Q: What surface of the target does the binder cover? The target is a bifunctional 3-hydroxyacyl-CoA dehydrogenase/thioesterase from Actinomycetes, possibly just one domain of it, and the binder is a nanobody.

Target: MAIDLPSVAQIRELPAVLEGRVSAREIDDNGHMNVLYYLEHNIRAADILLRAAGLDEQYRRERRLGLFTTEHHIAYYSELREGDPLTVHARVLERADKAVHMMTFLVDPQRERLSNTLEIMLVHVDLERRRAASMPEDLAAAVDDLVAVSGKLTWSAPVCGVMGIRR

Starting nanobody: QWQLVESGGGLVQAGGSLRLSCTASGRSIRGRPMGWYRQTAGNEREWVAFIDKDDDTIYADSVKGRFTISRDNAKNTVYLQMNSLKPEDTAVYYCARILLFSPDSAYVLYWGQGTPVTVSS

The predicted pose of the binder on its target:
């Protein structure tokens, strides 16, 4: 099934969470960025956003709670080469009591192209018991604020259709 | 969810002072980064002042020494004290709940509706 991709102009309605350039160490034998580093840039951007919402080292250490990734779906639409600029943008699509569904968008601003997407499922866990746990009210509210930002957009995130929060 | 309501704008003579207020509802502002922005006709919003989770403050160069951002957690209100006002301070002033701050590109979670300030010469 074809997925309608957002334009770069639509994606830029979200602020860039991460800006950078493709470094020489990120290049594969074919002369473009290795798929591992697409994943790395997306994960770093997701982490930056979630830490700003309150999921930082202090939260993990003091409350003994954290987020575990349970699913990724990654799609590649265009290559990046050494020295190319990149930005990463993020939407938090939905929150449940113990779960977060989000997507990150890696953009090539030089060529005005969406380069790749990462769809992410996260489960909130009690780090001592190693099992799913309800989010405290303050974290839940912070994540809900991010969901609200996403909810104001008129374009749909290009979700894969086989992952997400189940009721 | 957040609602931010600005007040305190109006007409003031150059050299005068105003205090803008931004009252939040639904959520506490305690420990939350907040900011003030302003917008003149035909231009993009520009950052004016920022207060971080620890109440440390940062100001745009154009307002340093004249404007002060502060908050009162008990009233759930952020203030912008504007002194020594100039005609070029004329703008609509917006309160913002900020997630990630940069002077050039902040991640704003919520905006207020804005309060107009006119500084006459």
């Amino acid at each position: 099934m074809a997925i309608d991709l957002p334009s770069v102009a639509q994606i830029r309605e979200l602020p860039a969470v991460l800006e950078g350039r493709v470094s020489a160490r990120e290049i594969d034998d074919n002369g473009h960025m290795n798929v591992l580093y697409y994943l790395e840039h997306n994960i770093r951007a997701a982490d930056i956003l979630l830490r700003a919402a309150g999921l930082d080292e202090q939260y993990r250490r003091e409350r003994r709670l954290g987020l575990f990734t349970t699913e990724h779906h990654i799609a590649y639409y265009s290559e990046l080469r050494e020295g190319d600029p990149l930005t990463v943008h993020a939407r938090v699509l939905e929150r449940a009591d113990k779960a977060v569904h989000m997507m990150t968008f890696l953009v090539d601003p030089q060529r005005e192209r969406l380069s790749n997407t990462l769809e992410i499922m996260l489960v909130h866990v009690d780090l001592e018991r190693r099992r799913a746990a309800s989010m405290p009210e303050d974290l839940a509210a912070a994540v809900d604020d991010l969901v609200a930002v996403s909810g104001k957009l008129t374009w749909s995130a290009p979700v894969c259709g086989v992952m997400g929060i189940r009721r | 969810q957040w609602q931010l309501v600005e007040s305190g704008g109006g007409l003031v003579q150059a050299g005068g002072s105003l205090r803008l207020s931004c009252t939040a509802s639904g959520r506490s502002i305690r420990g939350r980064p907040m900011g003030w922005y302003r917008q003149t006709a035909g231009n993009e919003r520009e950052w004016v002042a920022f207060i971080d989770k620890d109440d440390d403050t940062i100001y745009a160069d154009s307002v340093k020494g004249r404007f002060t951002i502060s908050r009162d957690n008990a009233k759930n209100t952020v203030y912008l004290q504007m002194n020594s006002l100039k005609p070029e301070d004329t703008a609509v002033y917006y309160c913002a709940r900020i997630l990630l701050f940069s002077p050039d590109s902040a991640y704003v979670l919520y905006w207020g509706q804005g309060t107009p300030v006119t500084v006459s010469s």

A: It covers a mostly hydrophobic patch, with Pro15 in a loop, Val17 in a strand, and Ile48, Leu49, Ala52, Leu146 and Val149 on helices, beside the acidic Asp145. The nanobody meets it mainly through its third binding loop, CDR3. Numbering is sequential along each chain and follows no antibody scheme. All structures and changes in binding here are computed, not measured.

Q: The starting nanobody is our working design until something beats it. What does its mutation Tyr107→Gly do?

A: Tyr107, in CDR3, rests against the target's Pro15, Val17, Leu49 and Leu146. The glycine variant is a poorer predicted binder. It has no reliable modelled pose, but losing the ring probably leaves that hydrophobic surface uncovered.

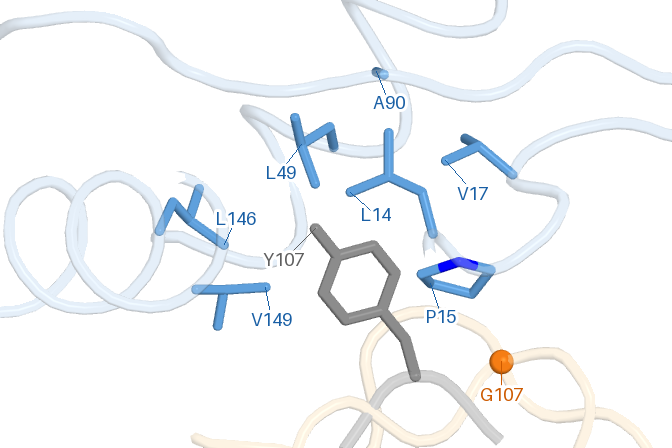
Tyr107→Gly, with the old side chain gray, the new residue orange, and target residues including Pro15, Val17 and Leu49 blue. Here and below, any dashes link polar atoms that lie close in one sampled model; a bond that most other predictions lack is treated as absent in the text.

Q: What about a long side chain there, Tyr107→Arg?

A: This gives up the same ring contacts and is disfavored by the calculation. No dependable pose emerges; presumably a flexible, charged chain is a poor substitute for a flat ring on nonpolar ground.

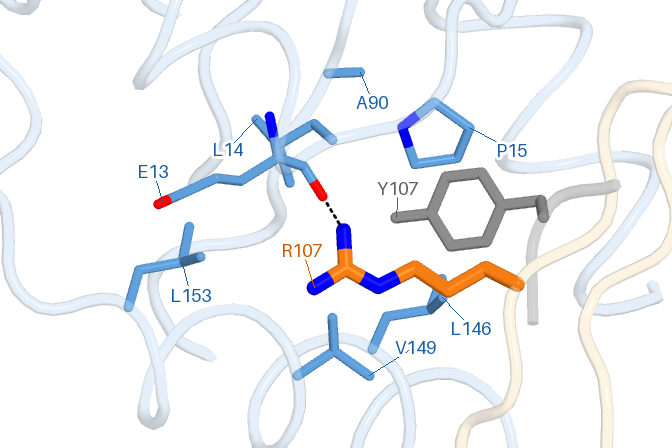
Tyr107→Arg near the target's Pro15, Ala90 and Leu146.

Q: How do Leu100→Gln and Leu109→Arg fare together?

A: Both are in CDR3, where Leu100 touches the target's Ile48 and Ala52, and Leu109 its Val149. The pair makes a poorer predicted binder, with an uncertain placement. Putting polar groups at hydrophobic contacts may be the cost, though neither mutation is isolated.

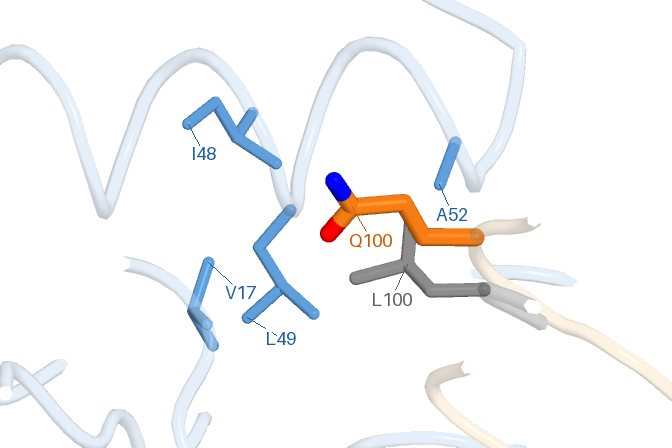
Leu100→Gln with the target's Val17, Ile48, Leu49 and Ala52.

Q: And Phe101→Leu?

A: Phe101, also in CDR3, has no consistent contact with the target. The mutation is strongly favored by the calculation and enters the working design. Leu101 nestles against the target's Val17, Ile48 and Leu49, suggesting that a smaller, branched side chain fits where the ring struggles to settle. The binder's Leu100 loses its packing on Ile48 and Ala52, but its Leu99 gains target Ala53, and its Tyr107 hydrogen-bonds to the backbone of target Ala90.

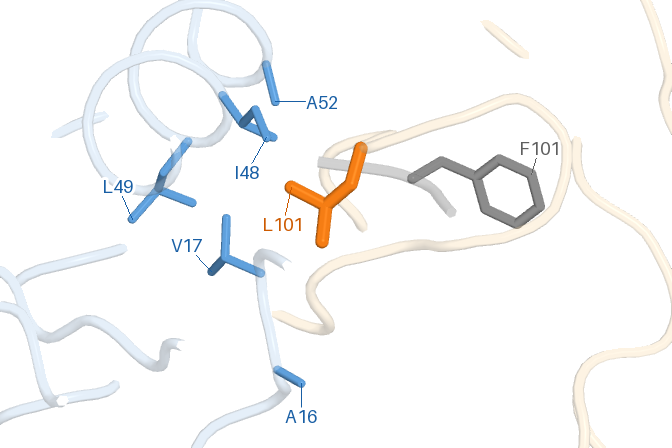
Phe101→Leu by the target's Val17, Ile48 and Leu49, with the old binder laid onto the new pose.

Q: What happens with Leu101→Phe plus Asp104→Gly?

A: Leu101 holds the contacts just described, while Asp104, in the same loop, has no steady partner. The result is a poorer predicted binder. This phenylalanine reaches the target's Pro15, Ala16, Val17 and Ile48 but misses Leu49, and the binder's Tyr107 loses Val17. The two rings may compete for room.

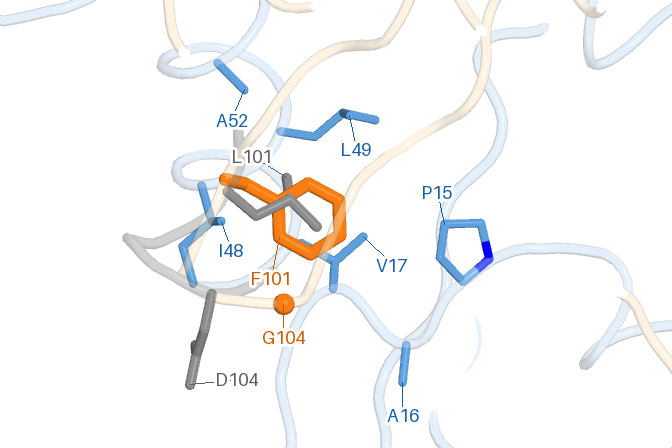
Leu101→Phe and Asp104→Gly, with target residues including Pro15, Val17 and Ile48.

Q: What does Tyr107→Asp do?

A: Tyr107 now has the target's Val149 and the Ala90 hydrogen bond on top of its original contacts. Aspartate is strongly disfavored by the calculation, and no trustworthy pose results. Like glycine and arginine, it lacks the broad aromatic face that this site seems to prefer.

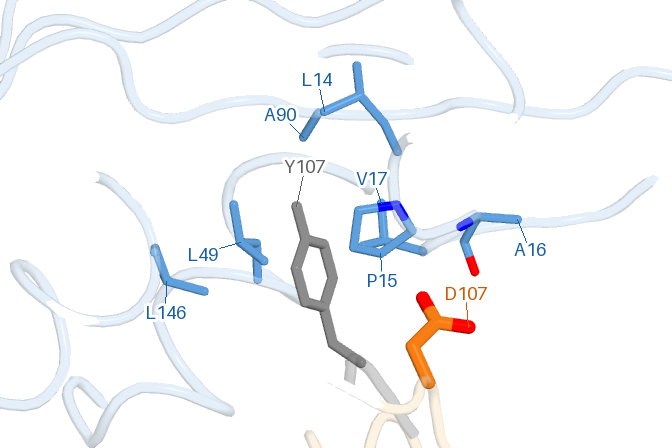
Tyr107→Asp amid the target's Pro15, Val17, Leu49, Ala90 and Leu146.

Q: Suppose Leu100→Ser comes with Leu101→Phe?

A: Leu100 only grazes the target's Ala52, whereas Leu101 sits on its Val17, Ile48 and Leu49. This is a far poorer predicted binder, which cannot be placed with confidence. Losing the fit of Leu101 is a plausible cause, with the serine's share unknown.

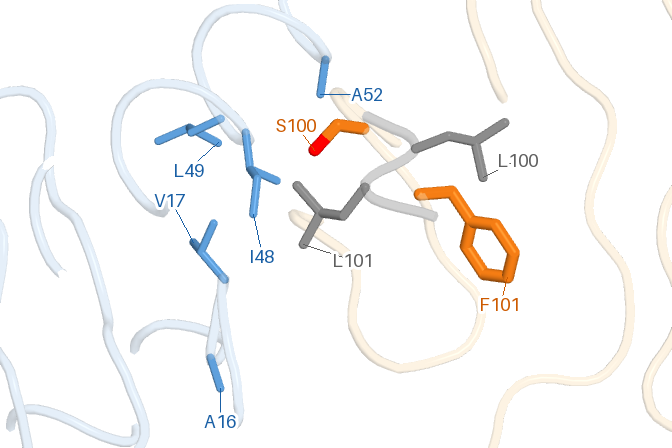
Leu100→Ser and Leu101→Phe laid onto the earlier design's pose, near the target's Val17, Ile48 and Ala52.

Q: What about Ala106→Arg with Leu109→Val?

A: In CDR3, Ala106 brushes the target's Pro15, and Leu109 lies along its Asp145, Leu146 and Val149. The calculation strongly disfavors the pair. Without a reliable pose the reasons are guesses: valine may fall short of the helix, or arginine may crowd the target's loop.

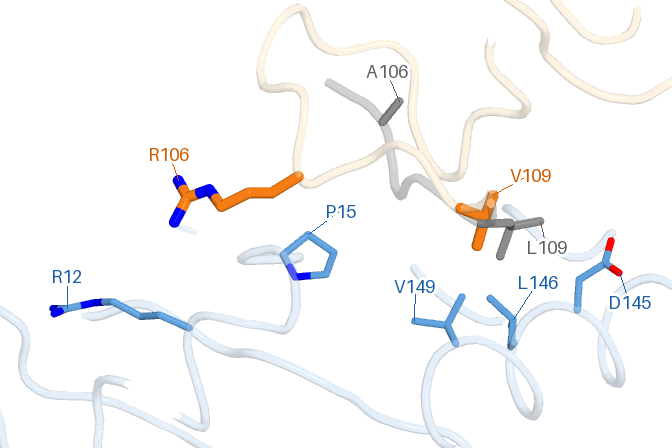
Ala106→Arg and Leu109→Val with the target's Arg12, Pro15, Asp145, Leu146 and Val149.

Q: And Arg32→Leu together with Tyr110→Lys?

A: Arg32, in CDR1, hardly reaches the target's Ala141, while Tyr110, in CDR3, leans on its Asp145 and hydrogen-bonds to it. The variant is a better predicted binder, so both mutations join the working design. Leu32 makes no steady contact, and Lys110 lies near the target's Lys152, a like charge. These contacts do not explain the gain, and neither mutation can be credited alone.

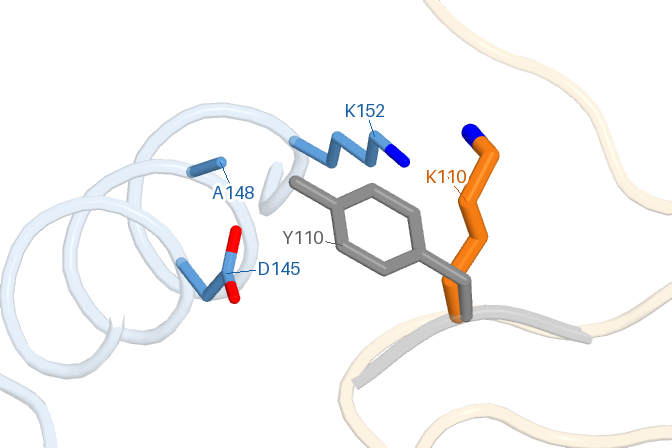
Tyr110→Lys beside the target's Asp145, Ala148 and Lys152.

Q: How does Leu99→Ile fare?

A: Leu99, in CDR3, fits against the target's Ala52, Ala53 and Leu146. Isoleucine gives a far poorer predicted binder. It touches the same residues, so the contacts offer no explanation, although branching closer to the backbone might strain the loop.

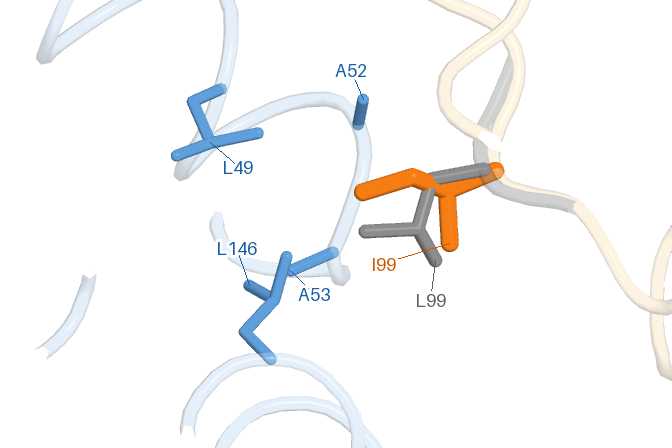
Leu99→Ile among the target's Leu49, Ala52, Ala53 and Leu146.

Q: What comes of Arg27→His with Leu101→Trp?

A: Arg27, in CDR1, forms a salt bridge with the target's Asp145, and Leu101 covers its Val17, Ile48 and Leu49. This trial is heavily disfavored by the calculation. His27 merely skims target Ala141, and Trp101 finds no lasting contact. Among other shifts, the binder's Trp2 gains a hydrogen bond to Asp145, while its Arg97 loses a salt bridge there. Lost charge pairing and excess bulk could both contribute.

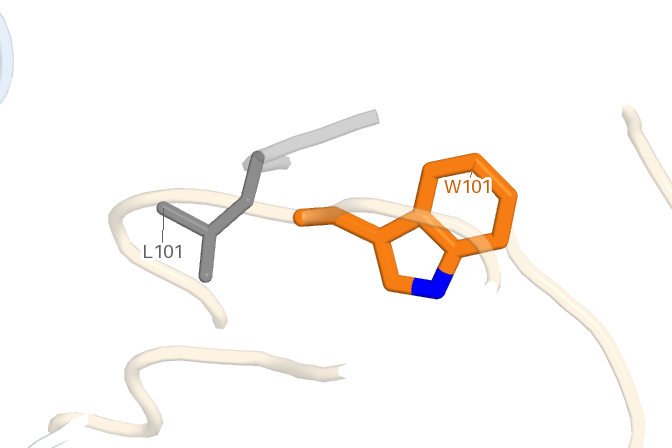
Leu101→Trp, with the old binder laid onto the new pose and no target residue close enough to draw.

Q: And Arg97→Gly with Leu109→Tyr?

A: Arg97, in CDR3, pairs with the target's Asp145, and Leu109 contacts its Asp145, Leu146 and Val149. Together the mutations yield a poorer predicted binder. Gly97 has no stable partner and Tyr109 keeps only Asp145. The binder's Tyr107 loses Val149 and its bond to Ala90, though its Trp2 gains a hydrogen bond to Asp145. That probably cannot repay the lost salt bridge and packing.

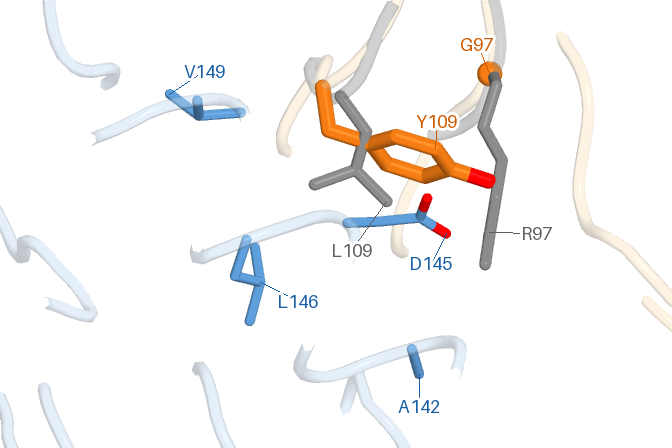
Arg97→Gly and Leu109→Tyr by the target's Ala142, Asp145, Leu146 and Val149.

Q: What about Gly31→Arg alongside Leu101→Phe?

A: Gly31, in CDR1, has no regular contact, and Leu101 occupies its site on the target's Val17, Ile48 and Leu49. The combination is strongly disfavored by the calculation. Arg31 just reaches target Gln58, and Phe101 holds no steady contact. Gains by the binder's Trp2, Arg27 and Leu99 apparently do not make up for the missing leucine.

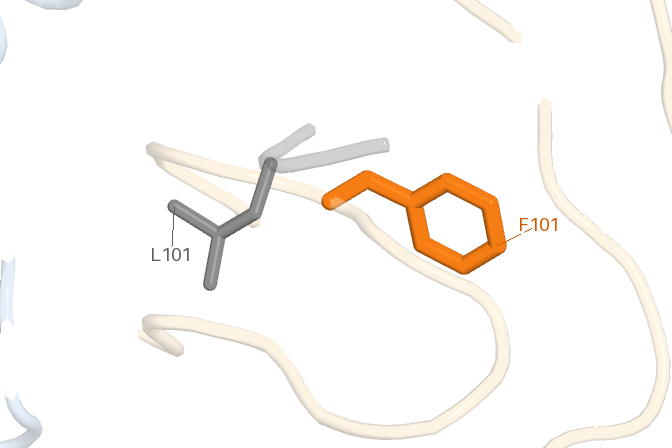
Leu101→Phe, with the old binder overlaid on the new pose and no target residue within drawing range.

Q: And if Arg30→Ser accompanies Leu101→Phe?

A: Arg30, in CDR1, has no steady hold on the target, so the direct contacts at stake are those of Leu101. The variant is a much poorer predicted binder. Neither new residue engages the target consistently, and among other shifts the binder's Arg97 loses its bridge to Asp145. Suspicion falls on the shared phenylalanine.

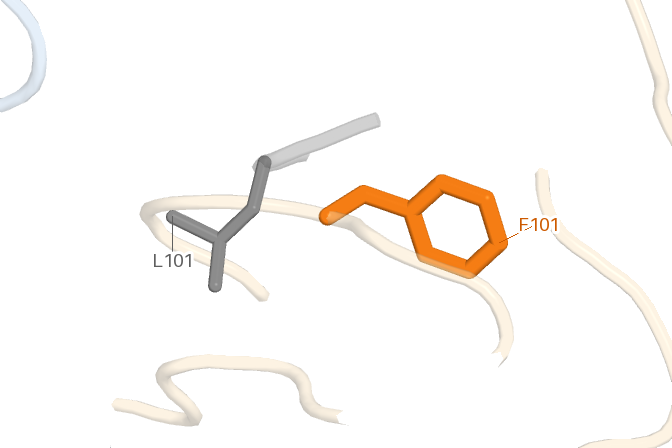
Leu101→Phe, with the old binder set onto this variant's pose and no target residue near enough to show.

Q: What does Leu101→Phe do alone?

A: It removes only the leucine on the target's Val17, Ile48 and Leu49, and the calculation strongly disfavors it. Phe101 again fails to settle, and the binder's Arg97 loses its salt bridge, even as its Leu99 and Leu100 pick up target Leu49 and Val17. This mutation thus suffices for a large predicted loss, probably because shape matters here as well as hydrophobicity.

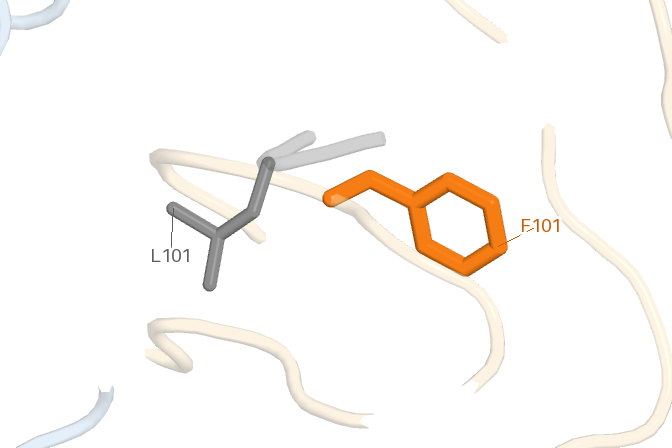
Leu101→Phe alone, with the old binder laid onto the new pose and no target residue close enough to appear.

Q: How about Arg97→Tyr with Leu99→Val?

A: Arg97 bridges to the target's Asp145, and Leu99 touches its Ala52, Ala53 and Leu146. A far poorer predicted binder results. Tyr97 rests on Asp145 and hydrogen-bonds to it, while Val99 retains only Ala52. The binder's Ser105 gains a hydrogen bond to the backbone of target Ala16, but its Leu101 loses Ile48 and its Tyr107 loses Val17. The lost charge and the shorter side chain may both unsettle the loop.

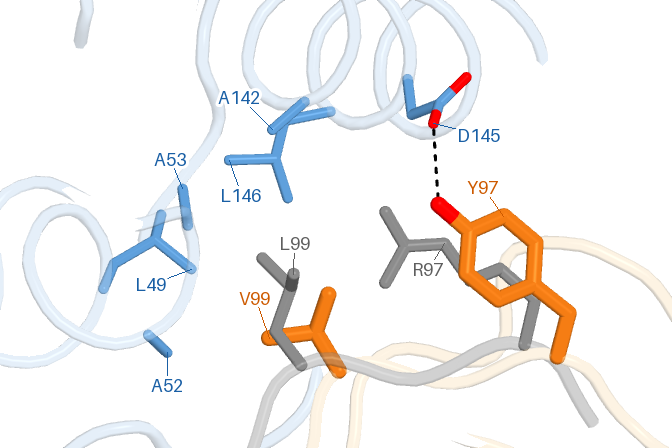
Arg97→Tyr and Leu99→Val with target residues including Ala52, Ala53, Asp145 and Leu146.

Q: What does Lys53→Leu do?

A: The binder's Lys53, in CDR2, lightly touches the target's Gln58. The mutation is disfavored by the calculation. Leucine makes no persistent contact and may suit this polar edge less well, though so faint a contact explains little.

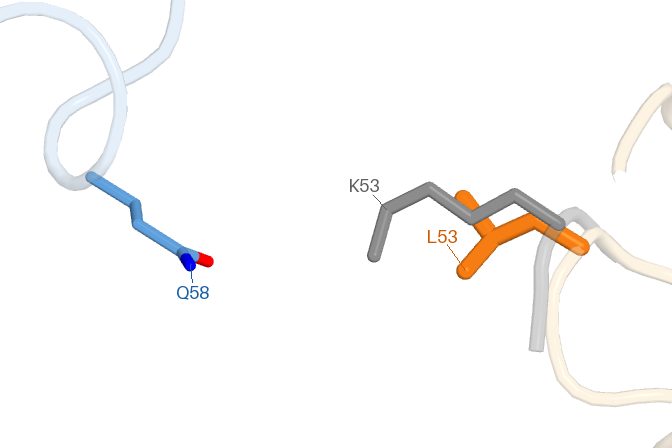
Lys53→Leu near the target's Gln58.

Q: And Arg27→Gln with Leu100→Val?

A: Arg27 has its salt bridge to the target's Asp145, and Leu100 grazes its Ala52. This makes a much poorer predicted binder. Val100 still grazes Ala52, but Gln27 has no steady partner, and the binder's Leu101 loses target Val17. The missing salt bridge is a likely cause, although valine may also disturb its neighbor.

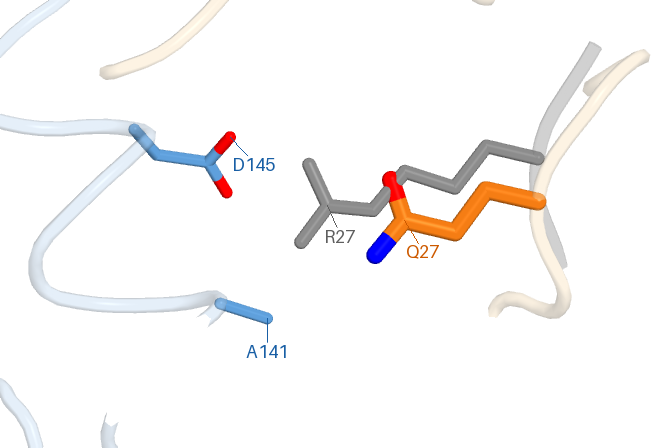
Arg27→Gln with the target's Ala141 and Asp145.

Q: Which design comes out best overall?

A: It is the working design carrying Arg32→Leu, Phe101→Leu and Tyr110→Lys. It is a far better predicted binder than the start, with moderate confidence in its modelled interface.

Its sequence: QWQLVESGGGLVQAGGSLRLSCTASGRSIRGLPMGWYRQTAGNEREWVAFIDKDDDTIYADSVKGRFTISRDNAKNTVYLQMNSLKPEDTAVYYCARILLLSPDSAYVLKWGQGTPVTVSS

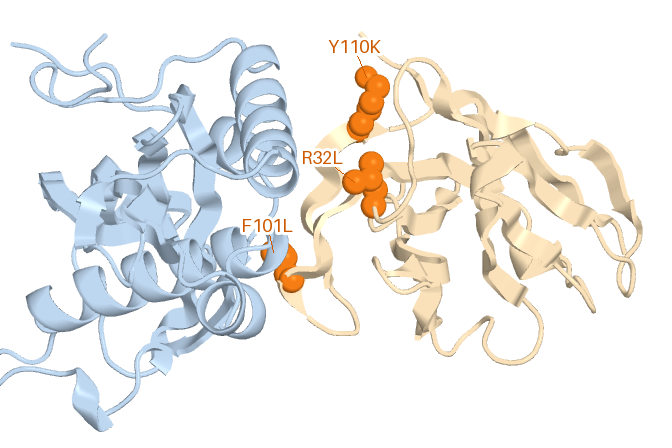
The whole final complex, with the target pale blue, the binder pale orange, and side chains that differ from the start as orange spheres.

Q: So what does this target want from a binder?

A: The predictions favor a closely fitted hydrophobic CDR3. That means leucine at 101 for the target's Val17, Ile48 and Leu49, leucine at 99 for its Ala52, Ala53 and Leu146, and tyrosine at 107 to span the patch and hydrogen-bond to the backbone of its Ala90. They also appear to favor leucine at 109 and arginines at 27 and 97 facing the target's Asp145, though that evidence comes from paired mutations. The binder's Leu32 and Lys110 are favored as a pair for unclear reasons, and lysine is preferred to leucine at its position 53.

The predictions argue against aromatic rings at 101, side chains that branch next to the backbone at 99, glycine or charged residues at 107, and probably giving up either salt bridge. On this surface, even exchanging one hydrophobic side chain for its isomer can cost a great deal of predicted binding.